Designing a helical minibinder against a Thermotogae thioredoxin domain

The target is a thioredoxin domain-containing protein from Thermotogae, and the sequence shown may be just one domain of it.

Target sequence: MKEITLRELREVTGLVLVDFFSPGCGVCTAIETKLVAVEKDFPSWKFFKINTVENPAVASEYSVFTVPTIVVQTDGREQKRWSRYFSLEDVIEFLHEIDETEG

Starting binder, 86 residues: MALLVKNMIDSAEREARRFRKKVAKRGTPKARRTLKKIDMYLDLVAEFRSDLRRIVKNGGDLSKLLALKGDVEFMMPAFQVIVAQN

Structure prediction before any mutation:
């Protein structure tokens, strides 16, 4: 799962999932591990992670005030986000819903 | 520990509402975008307050209180970035 900067994210288009994390966050690590396992099932999607400590502007630009936070965007526009207490199955279901609508 | 977390949440809310009032006076498109970010932050503050009430009602589990404290400690500096940029 590729780690990018906020500057790099601004240049990305298409189907994107962003995992906002911080170092030392155990829940963040568990989420990332599961996302890596399913990334292959979504070849049209770009899965990225962003270190919130190294990219402090994520709070102001993306309103990320807690981790883990997952943001799904299409062509630069946010479609849905999950923070704190969520099931990754809900995230995966949403990706499938977008794929079905786009297809 | 519950009182400590409550005081942190109260302080975060007071600061955010004070800043919101300043930004609301500006009336610009940039200010409207900033207000949306402040309101998302205040929604999270309200969530943390609800969680605190639930933890206390259920016996004040120390590990849950410490986890919530950590979340608040992450949230507060993140908001300061918005303040510094506006």
């Amino acid at each position: 799962m590729k780690e990018i900067t906020l500057r790099e994210l601004r240049e990305v288009t298409g189907l994107v999932l962003v995992d906002f994390f911080s170092p030392g966050c155990g829940v963040c690590t568990a989420i990332e591990t599961k996302l890596v396992a399913v990334e292959k099932d979504f070849p049209s999607w770009k899965f990225f992670k962003i270190n919130t400590v190294e990219n402090p502007a994520v709070a102001s630009e993306y309103s990320v005030f807690t981790v883990p936070t997952i943001v799904v965007q299409t062509d630069g526009r946010e479609q849905k986000r999950w923070s704190r207490y969520f099931s990754l199955e809900d995230v995966i279901e949403f990706l499938h819903e977008i794929d079905e609508t786009e297809g | 520990m519950a009182l400590l977390v409550k005081n942190m949440i109260d302080s975060a809310e007071r600061e955010a509402r004070r800043f919101r009032k300043k930004v609301a006076k500006r009336g610009t498109p940039k200010a409207r975008r900033t207000l949306k970010k402040i309101d998302m932050y205040l929604d999270l503050v309200a969530e943390f307050r609800s969680d605190l009430r639930r933890i206390v009602k259920n016996g004040g589990d120390l590990s849950k209180l410490l986890a919530l404290k950590g979340d608040v400690e992450f949230m507060m500096p993140a908001f300061q970035v918005i303040v510094a940029q506006n």

The site consists mostly of target loops, one running from S63 through F65 to V67 and another bearing R84 and Y85, together with a helix that presents A59 and S60. The binder meets it with helices 2 and 3. All structures here are computed, and every verdict on binding comes from a prediction about the interface rather than a measurement. Each mutant is made from, and compared with, the best binder so far, called the parent.

1. Problem: Binder Q85, on helix 3, hydrogen bonds to target S60. What does Q85D do? Solution: Predicted affinity is about the same, and the parent stays. Aspartate keeps the hydrogen bond and binder V81 picks up target A59, so a shorter, charged side chain seems able to do the same job.

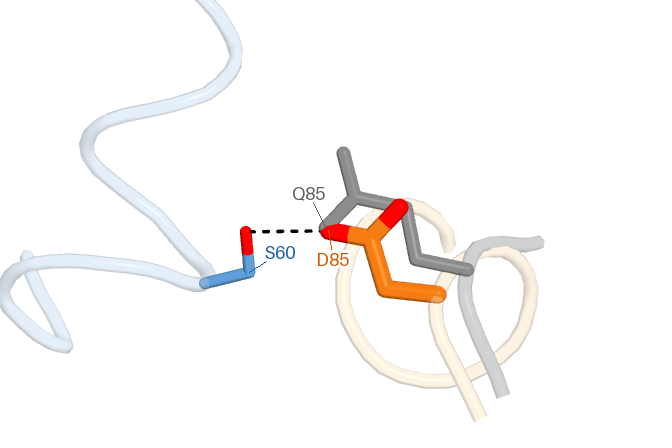
Q85D beside target S60, with the old side chain in gray, the new one in orange and target residues in blue. Throughout, dashed lines are the polar contacts of just the one model drawn; only those that persist from model to model count as bonds in the text.

2. Problem: Binder F74, on helix 3, rests against target T52, F65, T66 and V67. How does F74W fare? Solution: It is expected to reduce affinity and is set aside. The mutant cannot be placed reliably on the target, so its contacts are unknown, but the indole may be too large for a space that fits phenylalanine.

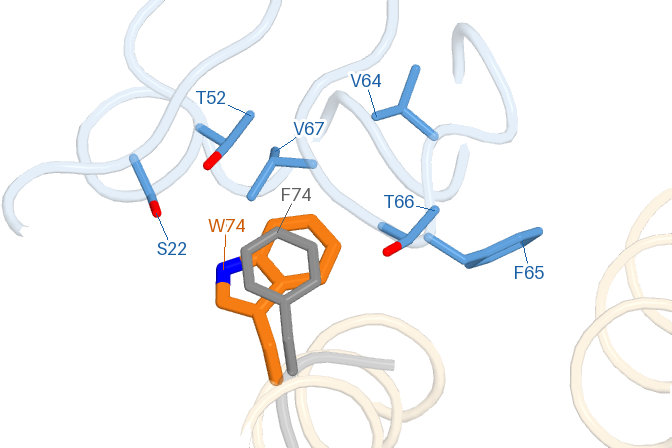
F74W among target S22, T52, V64, F65, T66 and V67.

3. Problem: Binder D71, on helix 3, only grazes target R84. What follows from D71E? Solution: A predicted gain makes this mutant the parent. E71 forms a salt bridge with R84, probably because the extra methylene brings the same negative charge within reach of the arginine.

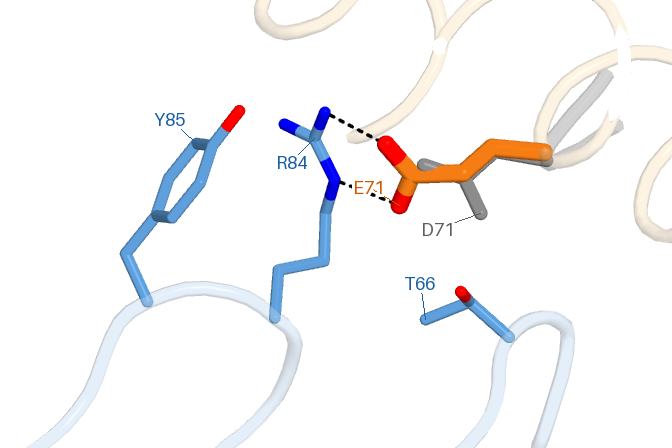
D71E with target T66, R84 and Y85.

4. Problem: Binder M75, on helix 3, makes marginal contact with target F65. What happens with M75Y? Solution: The predicted loss is large, and methionine stays. No dependable binding arrangement emerges; perhaps the rigid, bulky ring cannot fit between the helix and the target loop.

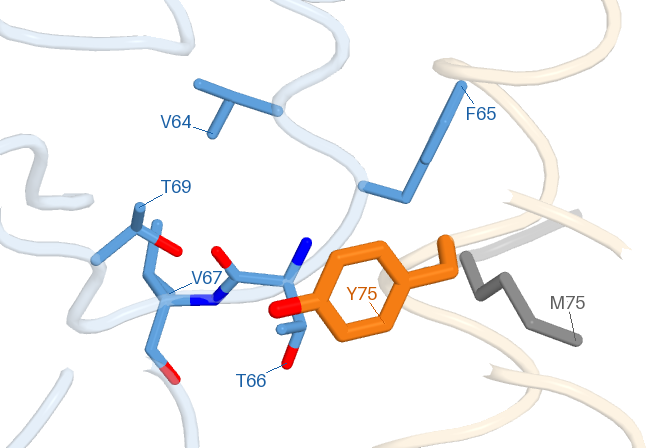
M75Y overlaid on the parent's pose, with target V64, F65, T66, V67 and T69.

5. Problem: Binder E71 pairs with the charge of target R84. How does E71W compare? Solution: This substitution is expected to reduce affinity sharply and is dropped. The modelled complex is uncertain, but tryptophan cannot form a salt bridge, and its bulk may add to the cost.

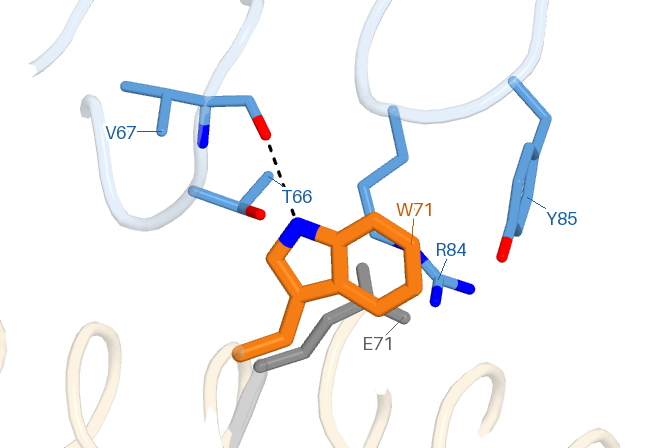
E71W with target T66, V67, R84 and Y85.

6. Problem: Binder L66, on helix 3, has no consistent contact with the target. What is the effect of L66K? Solution: Predicted binding hardly moves, and leucine is retained. Lysine finds no lasting partner either, which suggests that the position lies outside the interface.

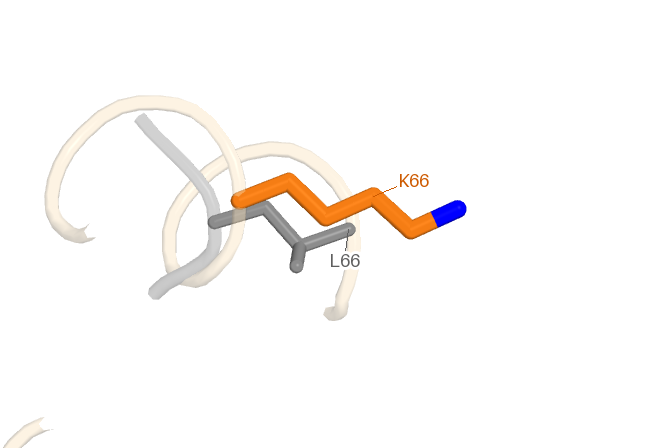
L66K, with no target residue near enough to draw.

7. Problem: Binder L44, on helix 2, lies against target F65 and T66. What comes of L44V? Solution: The mutant is predicted to bind about as well as the parent, which is kept. Valine holds T66 but loses F65, while binder F48 gains target T66 and binder I82 gains target A59. These contacts may make up for the shorter side chain.

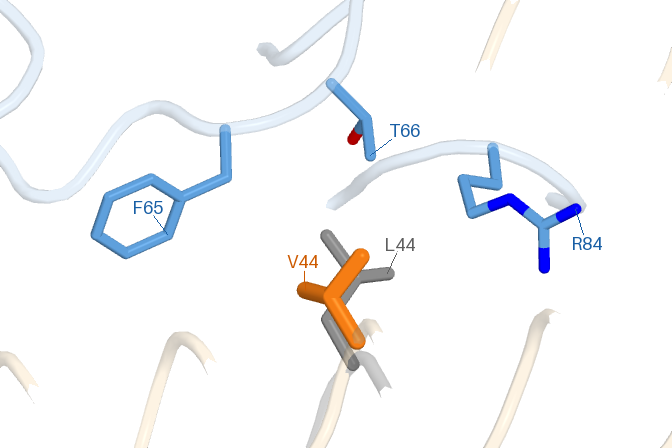
L44V with target F65, T66 and R84.

8. Problem: Binder E47, on helix 2, forms a salt bridge with target R84. Where does E47Y lead? Solution: It brings a large predicted loss, so glutamate remains. There is no trustworthy placement to inspect, but the likely cost is the removal of a negative charge beside the arginine.

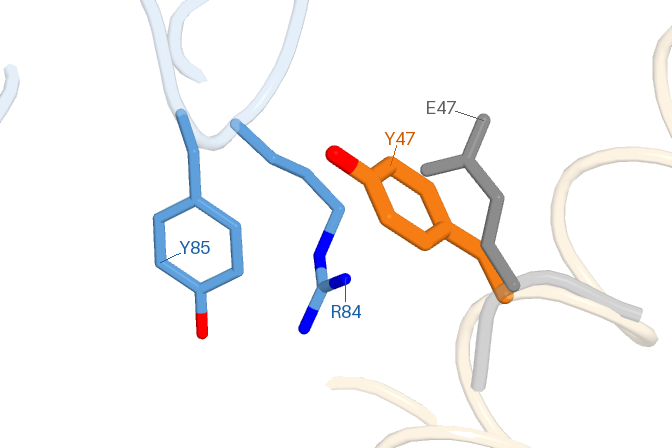
E47Y with target R84 and Y85.

9. Problem: Binder A78, on helix 3, sits against target F65. What does A78S do? Solution: Computed affinity is essentially unchanged, and alanine stays. Serine touches the same ring, apparently being small enough for its hydroxyl to be accommodated.

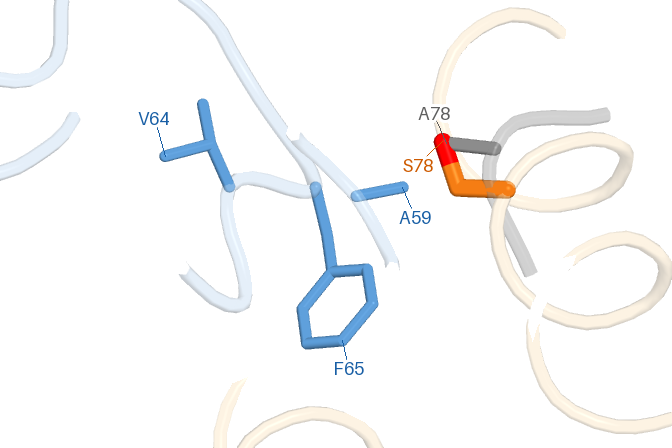
A78S with target A59, V64 and F65.

10. Problem: In the parent, I82 on binder helix 3 contacts target S60 and F65. How does I82V fare? Solution: It is expected to enhance affinity greatly, and the mutant becomes the parent. Valine keeps those contacts, and binder F79 now reaches F65 too. Removing a methyl group may let the helix settle more closely around the target's ring.

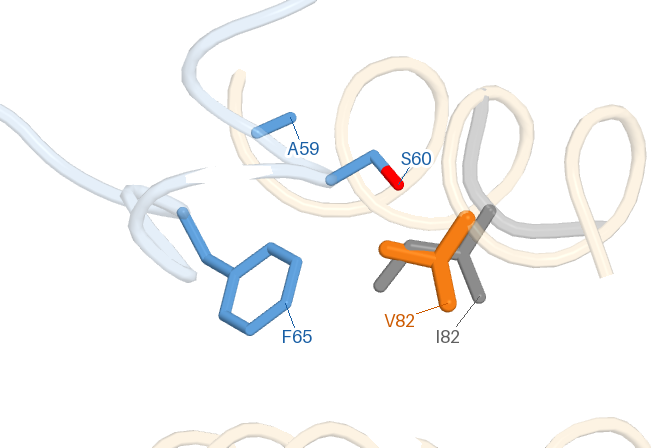
I82V with target A59, S60 and F65.

11. Problem: Binder M75 still only brushes target F65. What happens with M75A? Solution: The result is a predicted gain, carried forward in the new parent. Alanine nestles against F65, and binder L44 adds a contact with target R84. Taken with M75Y, this suggests that space is tight here and a small side chain lets the surfaces meet.

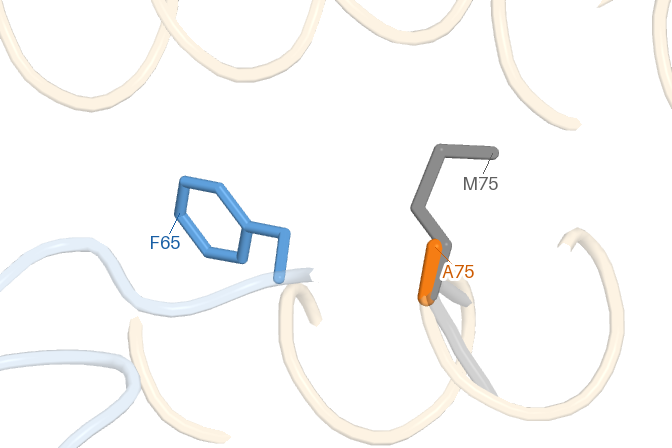
M75A beside target F65.

12. Problem: Binder D51, on helix 2, makes a salt bridge with target R84, and in this parent it also touches and hydrogen bonds to target Y85. What follows from D51I? Solution: A loss is predicted, and the parent stands. Isoleucine only skims R84, and binder F48 loses its contact with that arginine. The likely cause is that a hydrocarbon cannot replace the polar bonds of a carboxylate.

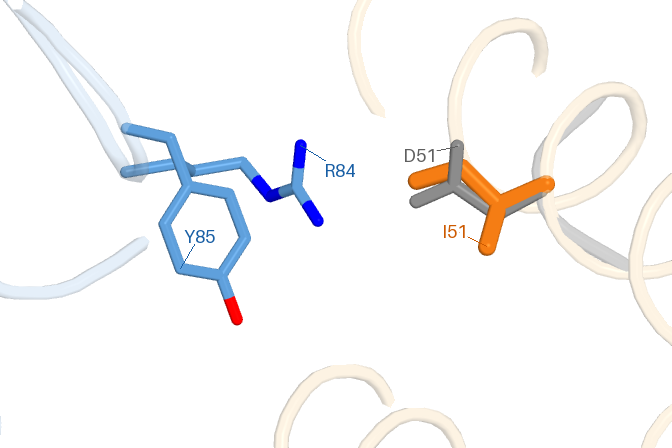
D51I with target R84 and Y85.

13. Problem: Binder L68, on helix 3, has only glancing contact with target R84. What is the effect of L68D? Solution: Predicted affinity falls steeply, so leucine is kept. The mutant has no reliable bound model, and the parent's slight contact does not explain the result. Aspartate might destabilize the helix or repel the binder acids already gathered around R84.

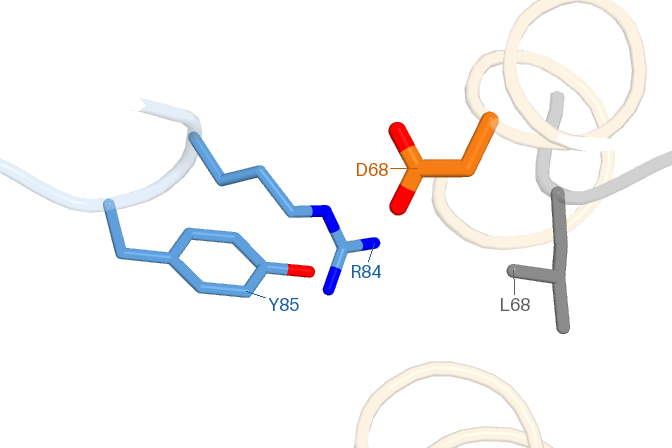
L68D overlaid on the parent's pose, with target R84 and Y85.

14. Problem: Binder Q85 still hydrogen bonds to target S60. How does Q85E compare? Solution: Neither a gain nor a loss is predicted, and glutamine remains. Glutamate preserves the bond, as aspartate does, so the serine appears to accept either an amide or an acid.

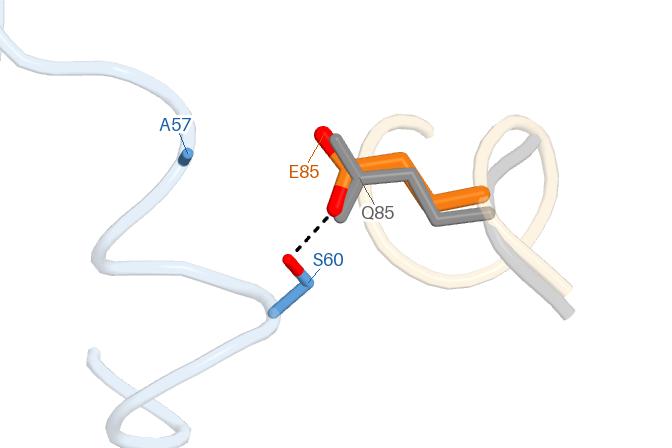
Q85E with target A57 and S60.

15. Problem: Binder D51 bonds to both R84 and Y85 of the target. What does D51E do? Solution: It is expected to reduce affinity greatly and is not adopted. Its position on the target is uncertain. Since the charge is conserved, the added length probably misplaces the carboxylate or crowds its neighbors; alongside D51I, this points to a need for both aspartate's chemistry and its size.

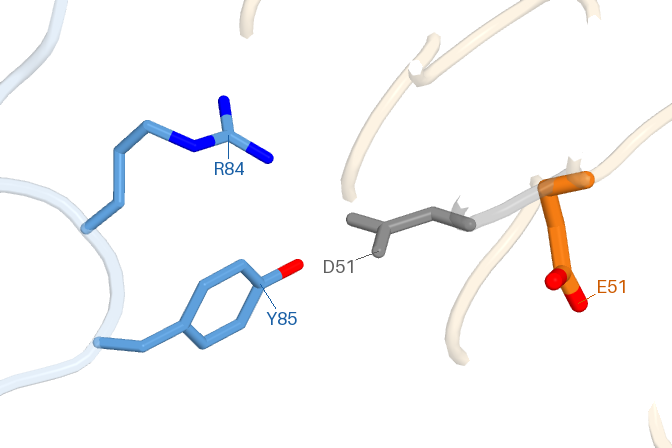
D51E with target R84 and Y85.

16. Problem: Binder P77, on helix 3, makes no persistent contact with the target. What comes of P77R? Solution: Expected affinity stays level, and the parent is retained. Arginine also makes no regular contact. Although it generally suits a helix better than proline does, that seems to matter little to this interface.

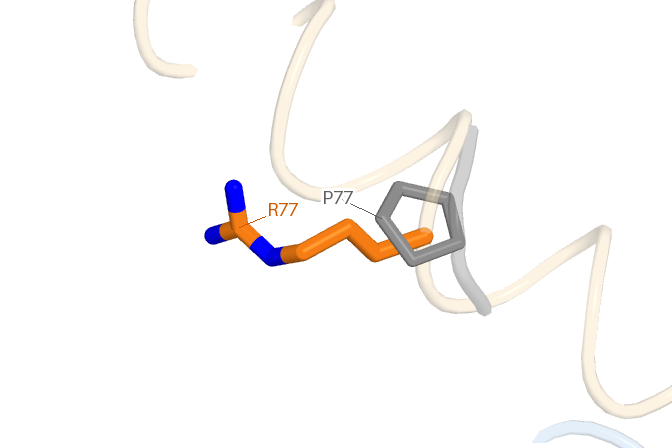
P77R, with no target residue near enough to draw.

The best design overall is D71E/M75A/I82V, which has a confidently modelled interface and a large predicted gain over the start.

Final sequence: MALLVKNMIDSAEREARRFRKKVAKRGTPKARRTLKKIDMYLDLVAEFRSDLRRIVKNGGDLSKLLALKGEVEFAMPAFQVVVAQN

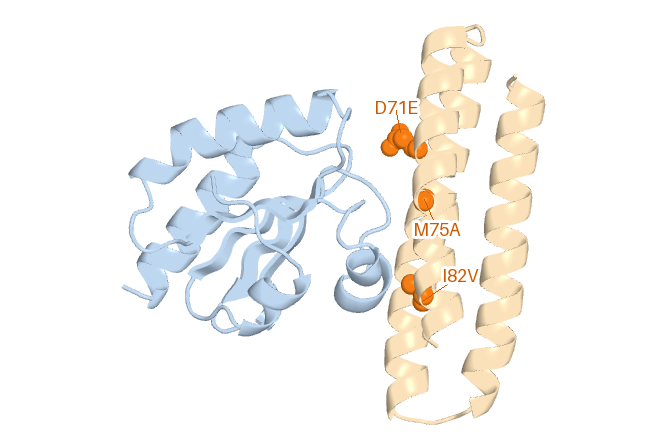
The whole final complex, with the target in pale blue, the binder in pale orange and the side chains that differ from the start as orange spheres.

The predictions favor a binder organized around target F65 and R84. Around F65, they favor a close, largely hydrophobic fit from binder Y41, L44, F74, A75, A78, F79 and V82. Compact side chains do best at 75 and 82, and phenylalanine is preferred to tryptophan at 74. Valine is tolerated at 44, as is serine at 78.

Around target R84, they favor acids of particular lengths: glutamate at binder positions 47 and 71, and aspartate at 51, where it also engages target Y85. At binder position 85, glutamine, aspartate and glutamate all serve as partners for target S60, while the substitutions tried at binder positions 66 and 77 make little predicted difference.

The predictions argue against large aromatic replacements at binder positions 47, 71, 74 and 75, against lengthening or removing the acid at 51, and against placing an aspartate at 68, even though it lies near the target's arginine.